# Shaping a nanobody against ribonuclease VapC

The starting design is a 117-residue nanobody that sits against a largely helical patch of its target, the bacterial ribonuclease VapC. All structures and binding effects here are computed predictions, not laboratory measurements.

Target: MKGIFVDTAGWACLFVKTEPYHRYAAALFREQRDRGVRFVTTNYVLLELVALFMSPLKLPRAKLIDYIEAIKRAPYVDVVHVDEGLDAAGWALLKSRTDKDWSLVDAVSFVVMQERGIKEALTTDHHFEQAGFIRLLK

Starting nanobody: QLQLVESGGGLVQAGGSMRLSCAASGSITNYVMGWHRQAPGKQRELVAAIYRAFTIYDDSVKGRFTISRDNTKNTVYLQMNSLKVEDTAVYYCARLGSGGTNEGYYWGQGTQVTVSS

Modelled complex:
């Protein structure tokens, strides 16, 4: 089954109307959802997104909560909960690529994408291209 | 406690092939399993790791070594092709943890691989 990974930047583009890619990201997301595509993210991405919403975006607390809960409840979104094994795999990847400035959140995302055969990411982050994936928000 | 037993090491000529096996006393299905090696006077270094279908290889072995696993046998393999003298080392099977030290790892006893010219 074809899927699209959504990282922190991708969620921000979807929810924050002033993001340069907002309209493109929203249209793409809607089109792919209507075609039955599964969107995949992780609870590490959601943790990072909460931090981003707090600062620098400074969203009102109630709006921040509503957005995160909307992701968690969406029937077309799979939130991968990182267990010890997946965390260890992300950490091992991070340690193996000291030449890259990937975060642990990035590394775990790459492991999930490879495990699920997901090639495309809804993101502006060039790190996904460095890892051999297709960046959709460019 | 998880026990890991390596086998398959020995003497091999440069350019040759060898397959290492690591039998685990318990399930390895949802864990990161890896092969490390330690040459005389050097630090133990990661050679390859596997988590489900996800694999990592040290640059020095890419294209020559293949890590694989059989979860029904709780066994991890390292297929080593095009062996070089610099591959000579004791090879250790491990279950890797997420910690910053080896204290969260389970280690086998090691198996010697010697590559002669």

Numbering runs sequentially along each chain, and mutations are always in the binder. In CDR1, V32 rests on target A88 and A89. In CDR2, Y51 covers target G85, L86, A89 and V111, F54 meets target L93, V111 and Q114, and I56 lies against target A92 and L93. Binder R52 and the backbone at positions 53 and 54 engage target E115. In CDR3, S98 touches target D87 and A88.

Each step is compared with the reference, the best design so far.

## Step 1: A53Y/G99Y

How would A53Y/G99Y change the interaction with the target?

It likely wouldn't, by prediction. Y53 loses alanine's backbone hydrogen bond to target E115, and position 99 still only grazes target W91. Neither ring finds much to rest on.

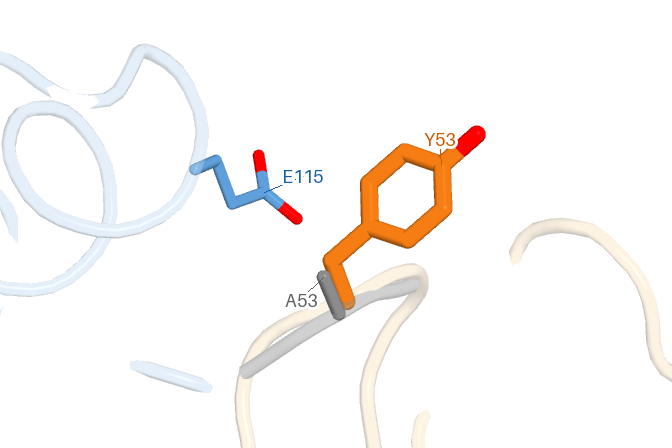
A53Y beside target E115, with the old side chain gray, the new one orange and the target blue. Here and below, any dashes link polar atoms that lie close in one sampled model; some don't hold up in repeat predictions, and the text doesn't count them.

## Step 2: F54V/G99Y

Is binding better after F54V/G99Y, or not?

Not better; predicted binding is about unchanged. V54 gives up target L93 and the backbone bond to E115, while Y99 skims target W91. Binder L46 reaches target A92, and binder D59 pairs with target R97 but nears the like-charged D99. These gains and losses may cancel.

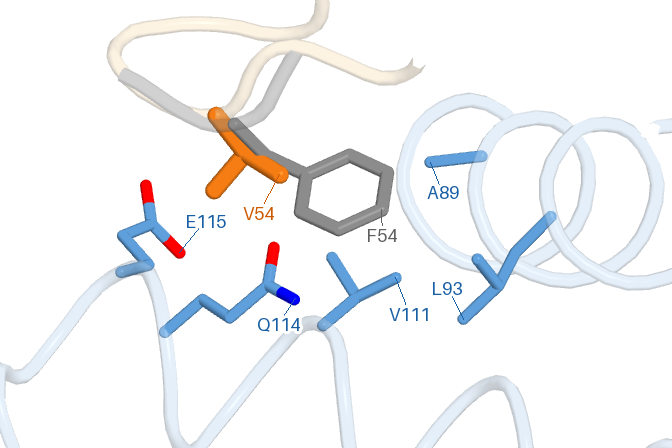
F54V with target A89, L93, V111, Q114 and E115.

## Step 3: A53K

Would A53K make a stronger or weaker binder?

Neither; it is modelled as comparable. Lysine keeps the backbone bond to target E115 and leans against that residue, but forms no salt bridge despite their opposite charges.

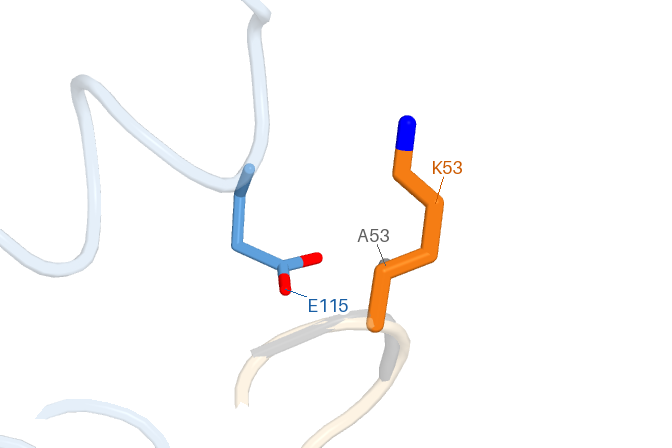
A53K beside target E115.

## Step 4: V32S/Y51L

Is V32S/Y51L likely to gain or lose affinity?

It is predicted to lose affinity. The variant cannot be placed reliably, so its contacts are unknown. Losing the ring over target G85 and L86, or putting a polar serine beside target A88 and A89, could be responsible.

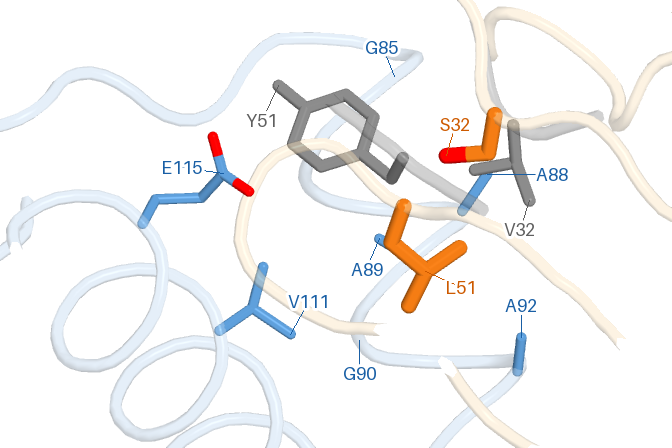
V32S/Y51L laid onto the reference pose, near target G85, A88, A89 and V111.

## Step 5: Y51H/A53V

Which direction does affinity move with Y51H/A53V?

Downward, in the prediction, and no dependable arrangement emerges. The smaller, more polar histidine may cover target L86 and V111 poorly, though valine near target E115 could also contribute.

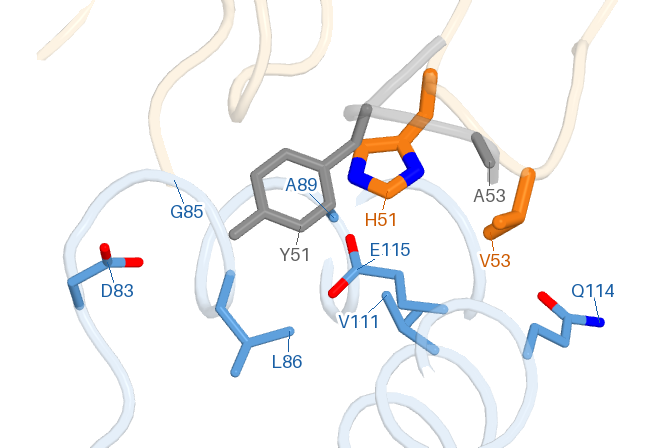
Y51H/A53V with target G85, L86, A89, V111 and E115.

## Step 6: Y51F/S98K

How would Y51F/S98K change the interaction?

It is expected to weaken it, and the binder's placement becomes uncertain. F51 keeps the ring without the hydroxyl, while a long lysine replaces the serine against target D87 and A88. Their effects cannot be separated.

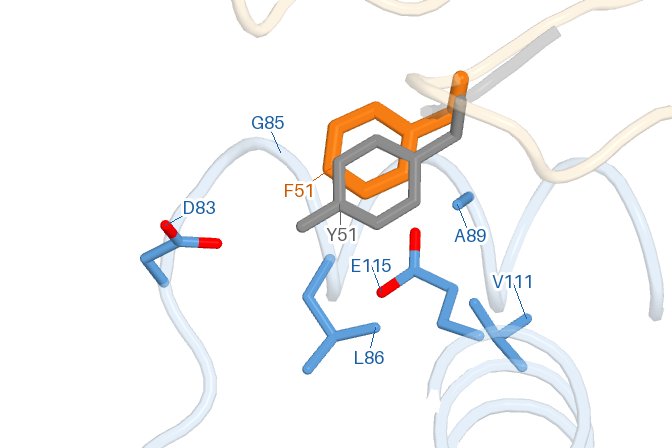
Y51F with target D83, G85, L86, A89 and V111.

## Step 7: A53I/S98I

Is binding better after A53I/S98I?

No, it is predicted to be worse. Branched side chains may crowd the places where small ones meet target E115, D87 and A88, but there is no trustworthy pose to confirm this.

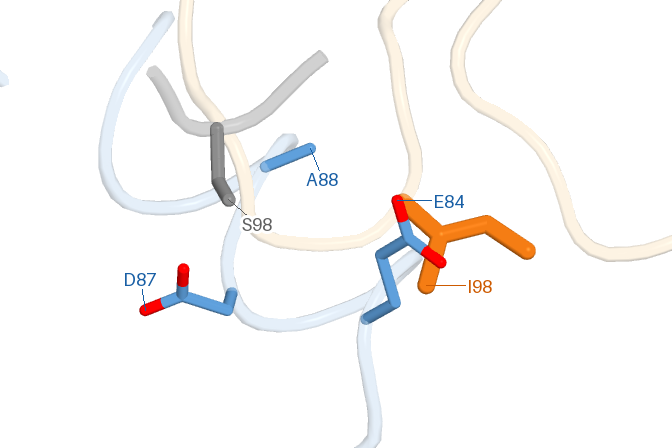
S98I laid onto the reference pose, near target E84, D87 and A88.

## Step 8: A53S/I56L

Would A53S/I56L make a stronger or weaker binder?

Stronger, as computed, and it becomes the reference. S53 hydrogen-bonds to the backbone of target E115. L56 keeps isoleucine's contacts with target A92 and L93 and extends to S96, while binder F54 gains target A89. Either mutation could account for the apparently closer fit.

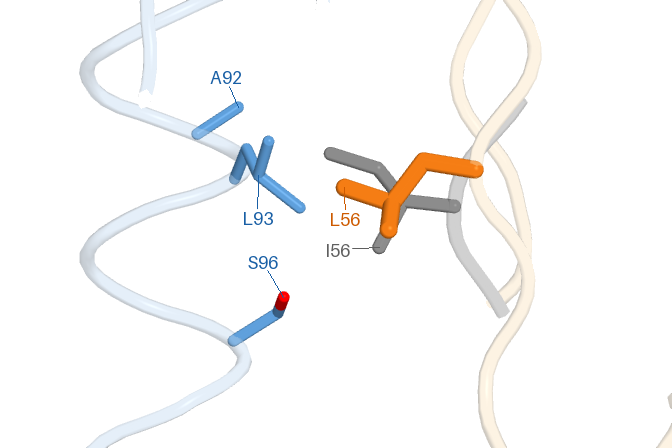
I56L with target A92, L93 and S96.

## Step 9: V32W/G100W

Is V32W/G100W likely to gain or lose affinity?

It is predicted to lose a great deal, with no reliable placement. Tryptophan is plausibly too large for valine's place against target A88 and A89. Bulk at position 100 may also disturb glycine's backbone bond to target K95.

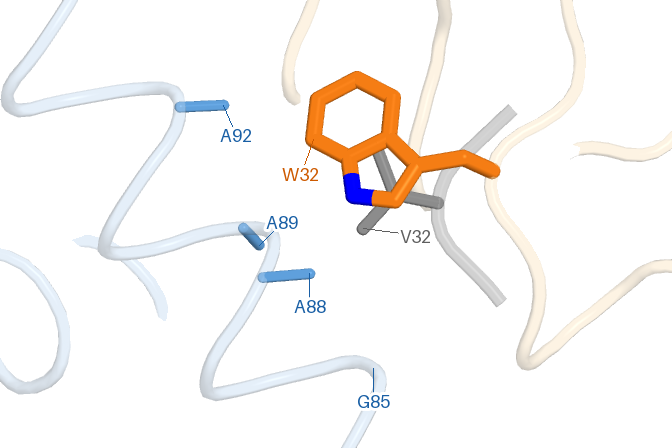
V32W with target G85, A88, A89 and A92.

## Step 10: G100P/Y105D

Which direction does affinity move with G100P/Y105D?

Upward, by prediction, and both mutations join the reference. The contacts do not explain it: G100 bonds to target K95 and Y105 brushes it, yet neither replacement holds a lasting contact, and binder F54 loses target A89. Proline might help by stiffening CDR3, but it is not tested alone.

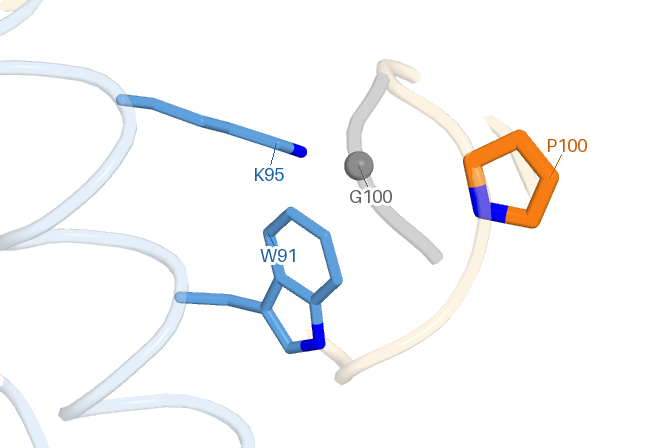
G100P with target W91 and K95.

## Step 11: Y51V/T101E

How would Y51V/T101E change the interaction?

It is expected to weaken it greatly, leaving the pose unresolved. In the reference, Y51 hydrogen-bonds to the backbone of target L86, and T101 bonds to target K95. Valine has neither tyrosine's reach nor its hydroxyl, and glutamate may disrupt the threonine's link.

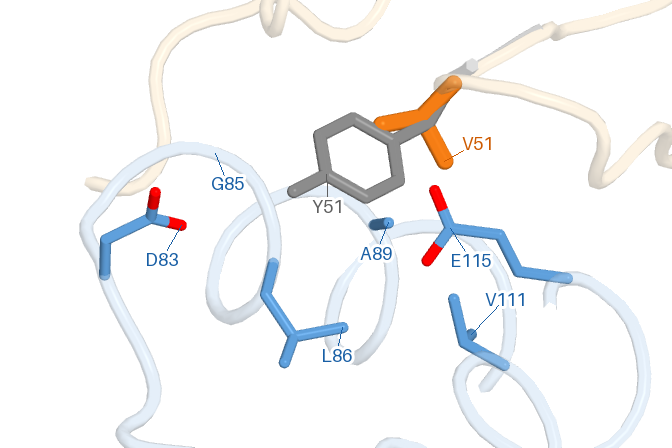
Y51V laid onto the reference pose, near target G85, L86, A89 and V111.

## Step 12: Y51M/S53R

Is binding better after Y51M/S53R, or not?

Not; the modelled binding is worse. M51 still covers target G85, L86 and A89 but loses V111 and the bond to L86. R53 preserves the bond to target E115. Binder F54 trades target L93 for A89, and CDR3 gains contacts with target W91 and K95, apparently too little to compensate.

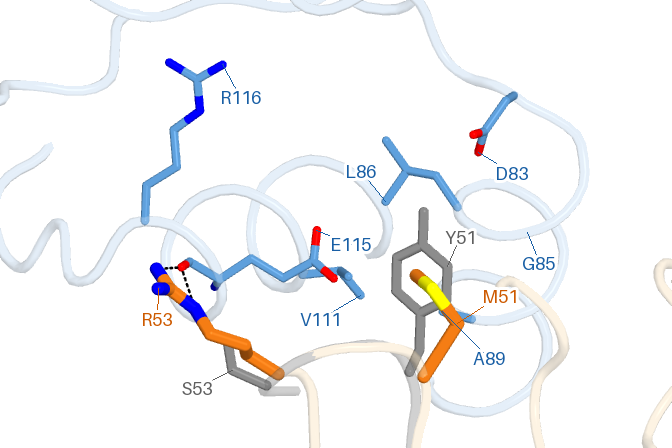
Y51M/S53R with target G85, L86, A89, V111 and E115.

## Step 13: G99D/T101E

Would G99D/T101E make a stronger or weaker binder?

Weaker, as predicted. Although acids could in principle pair with target K95, neither settles against the target. Glycine's light touch and threonine's hydrogen bond to that lysine disappear, as does the bond from binder Y51 to target L86.

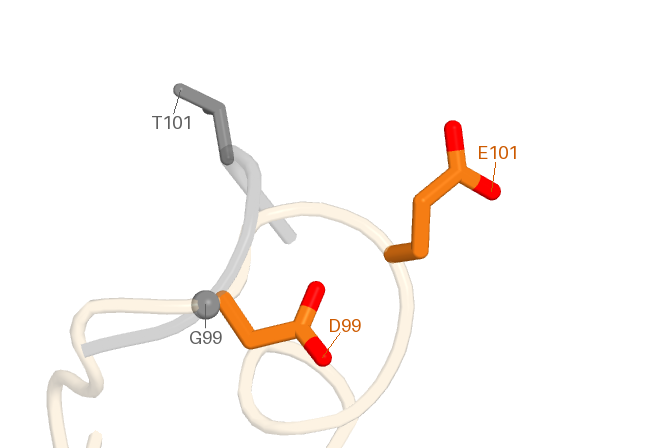
G99D/T101E with the old binder laid onto the new pose and no target residue close enough to draw.

## Step 14: N102G

Is N102G likely to gain or lose affinity?

Likely neither; computed affinity holds. Neither residue at this CDR3 position touches the target consistently in this comparison, and the reference keeps N102.

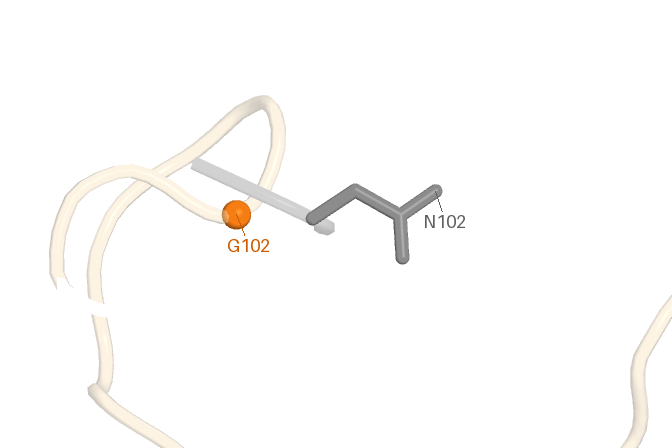
N102G, with no target residue close enough to draw.

## Step 15: F54A/L96P

Which direction does affinity move with F54A/L96P?

Downward, in the prediction. A54 retains target Q114 but loses L93 and V111, while P96, like leucine, only skims target A88. Binder Y51 loses its bond to target L86, though CDR3 gains contacts with target W91 and K95. Lost hydrophobic coverage is a plausible cause, but proline may also reshape the loop.

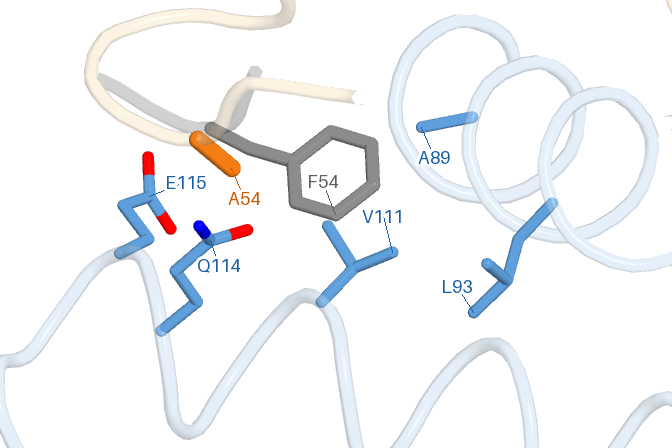
F54A with target A89, L93, V111, Q114 and E115.

## Step 16: V32A

How would V32A change the interaction?

It is predicted to strengthen it greatly, and the mutation is kept. Alanine touches target A88 and A89 just as valine does, so its smaller size may help by letting neighbours resettle. Binder Y51 now bonds to target D83, giving up V111 and the L86 backbone bond. Binder F54 gains target A89 and binder P100 gains target W91, although binder R52 loses a salt bridge to target E115.

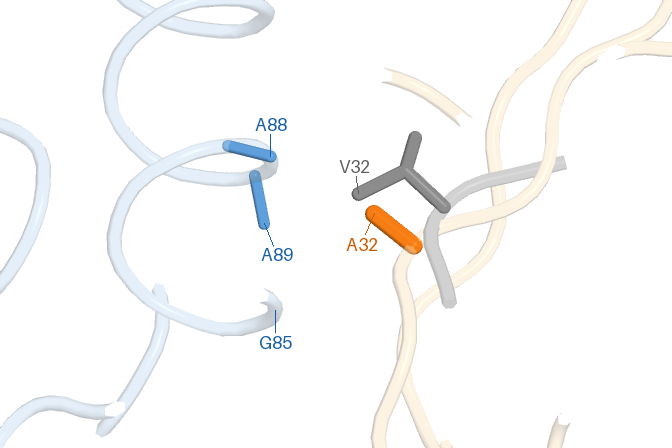
V32A with target G85, A88 and A89.

## What does this target want from a binder?

The best design is V32A/A53S/I56L/G100P/Y105D, predicted to bind far better than the start, with a confidently modelled interface.

Final nanobody: QLQLVESGGGLVQAGGSMRLSCAASGSITNYAMGWHRQAPGKQRELVAAIYRSFTLYDDSVKGRFTISRDNTKNTVYLQMNSLKVEDTAVYYCARLGSGPTNEGDYWGQGTQVTVSS

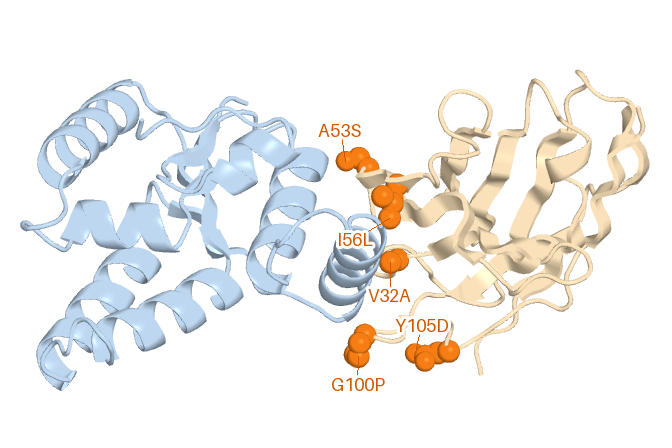
The final complex, with the target pale blue, the binder pale orange and the changed side chains as orange spheres.

The predictions favor a small nonpolar residue at binder position 32, facing target A88 and A89. Alanine there is the only gain traced to a single mutation.

In CDR2, they favor tyrosine at 51, with its ring over target G85, L86 and A89 and a hydrogen bond to D83. Every variant replacing it fares worse, though each carries a second mutation. Position 54 appears to need a hydrophobic side chain that reaches target V111: phenylalanine serves, and valine is tolerated in one pairing. Serine at 53, by target E115, and leucine at 56, along target A92, L93 and S96, are favored together.

In CDR3, P100 and D105 are also favored as a pair, even though D105 ends up near the like-charged target E84. Binder residues 100 to 102 finally lie along target W91, A92 and K95, although N102 appears dispensable earlier.

The predictions argue against bulk at 32 and replacing Y51. More tentatively, they discourage large residues at 98, acids at both 99 and 101, and alanine at 54 combined with proline at 96.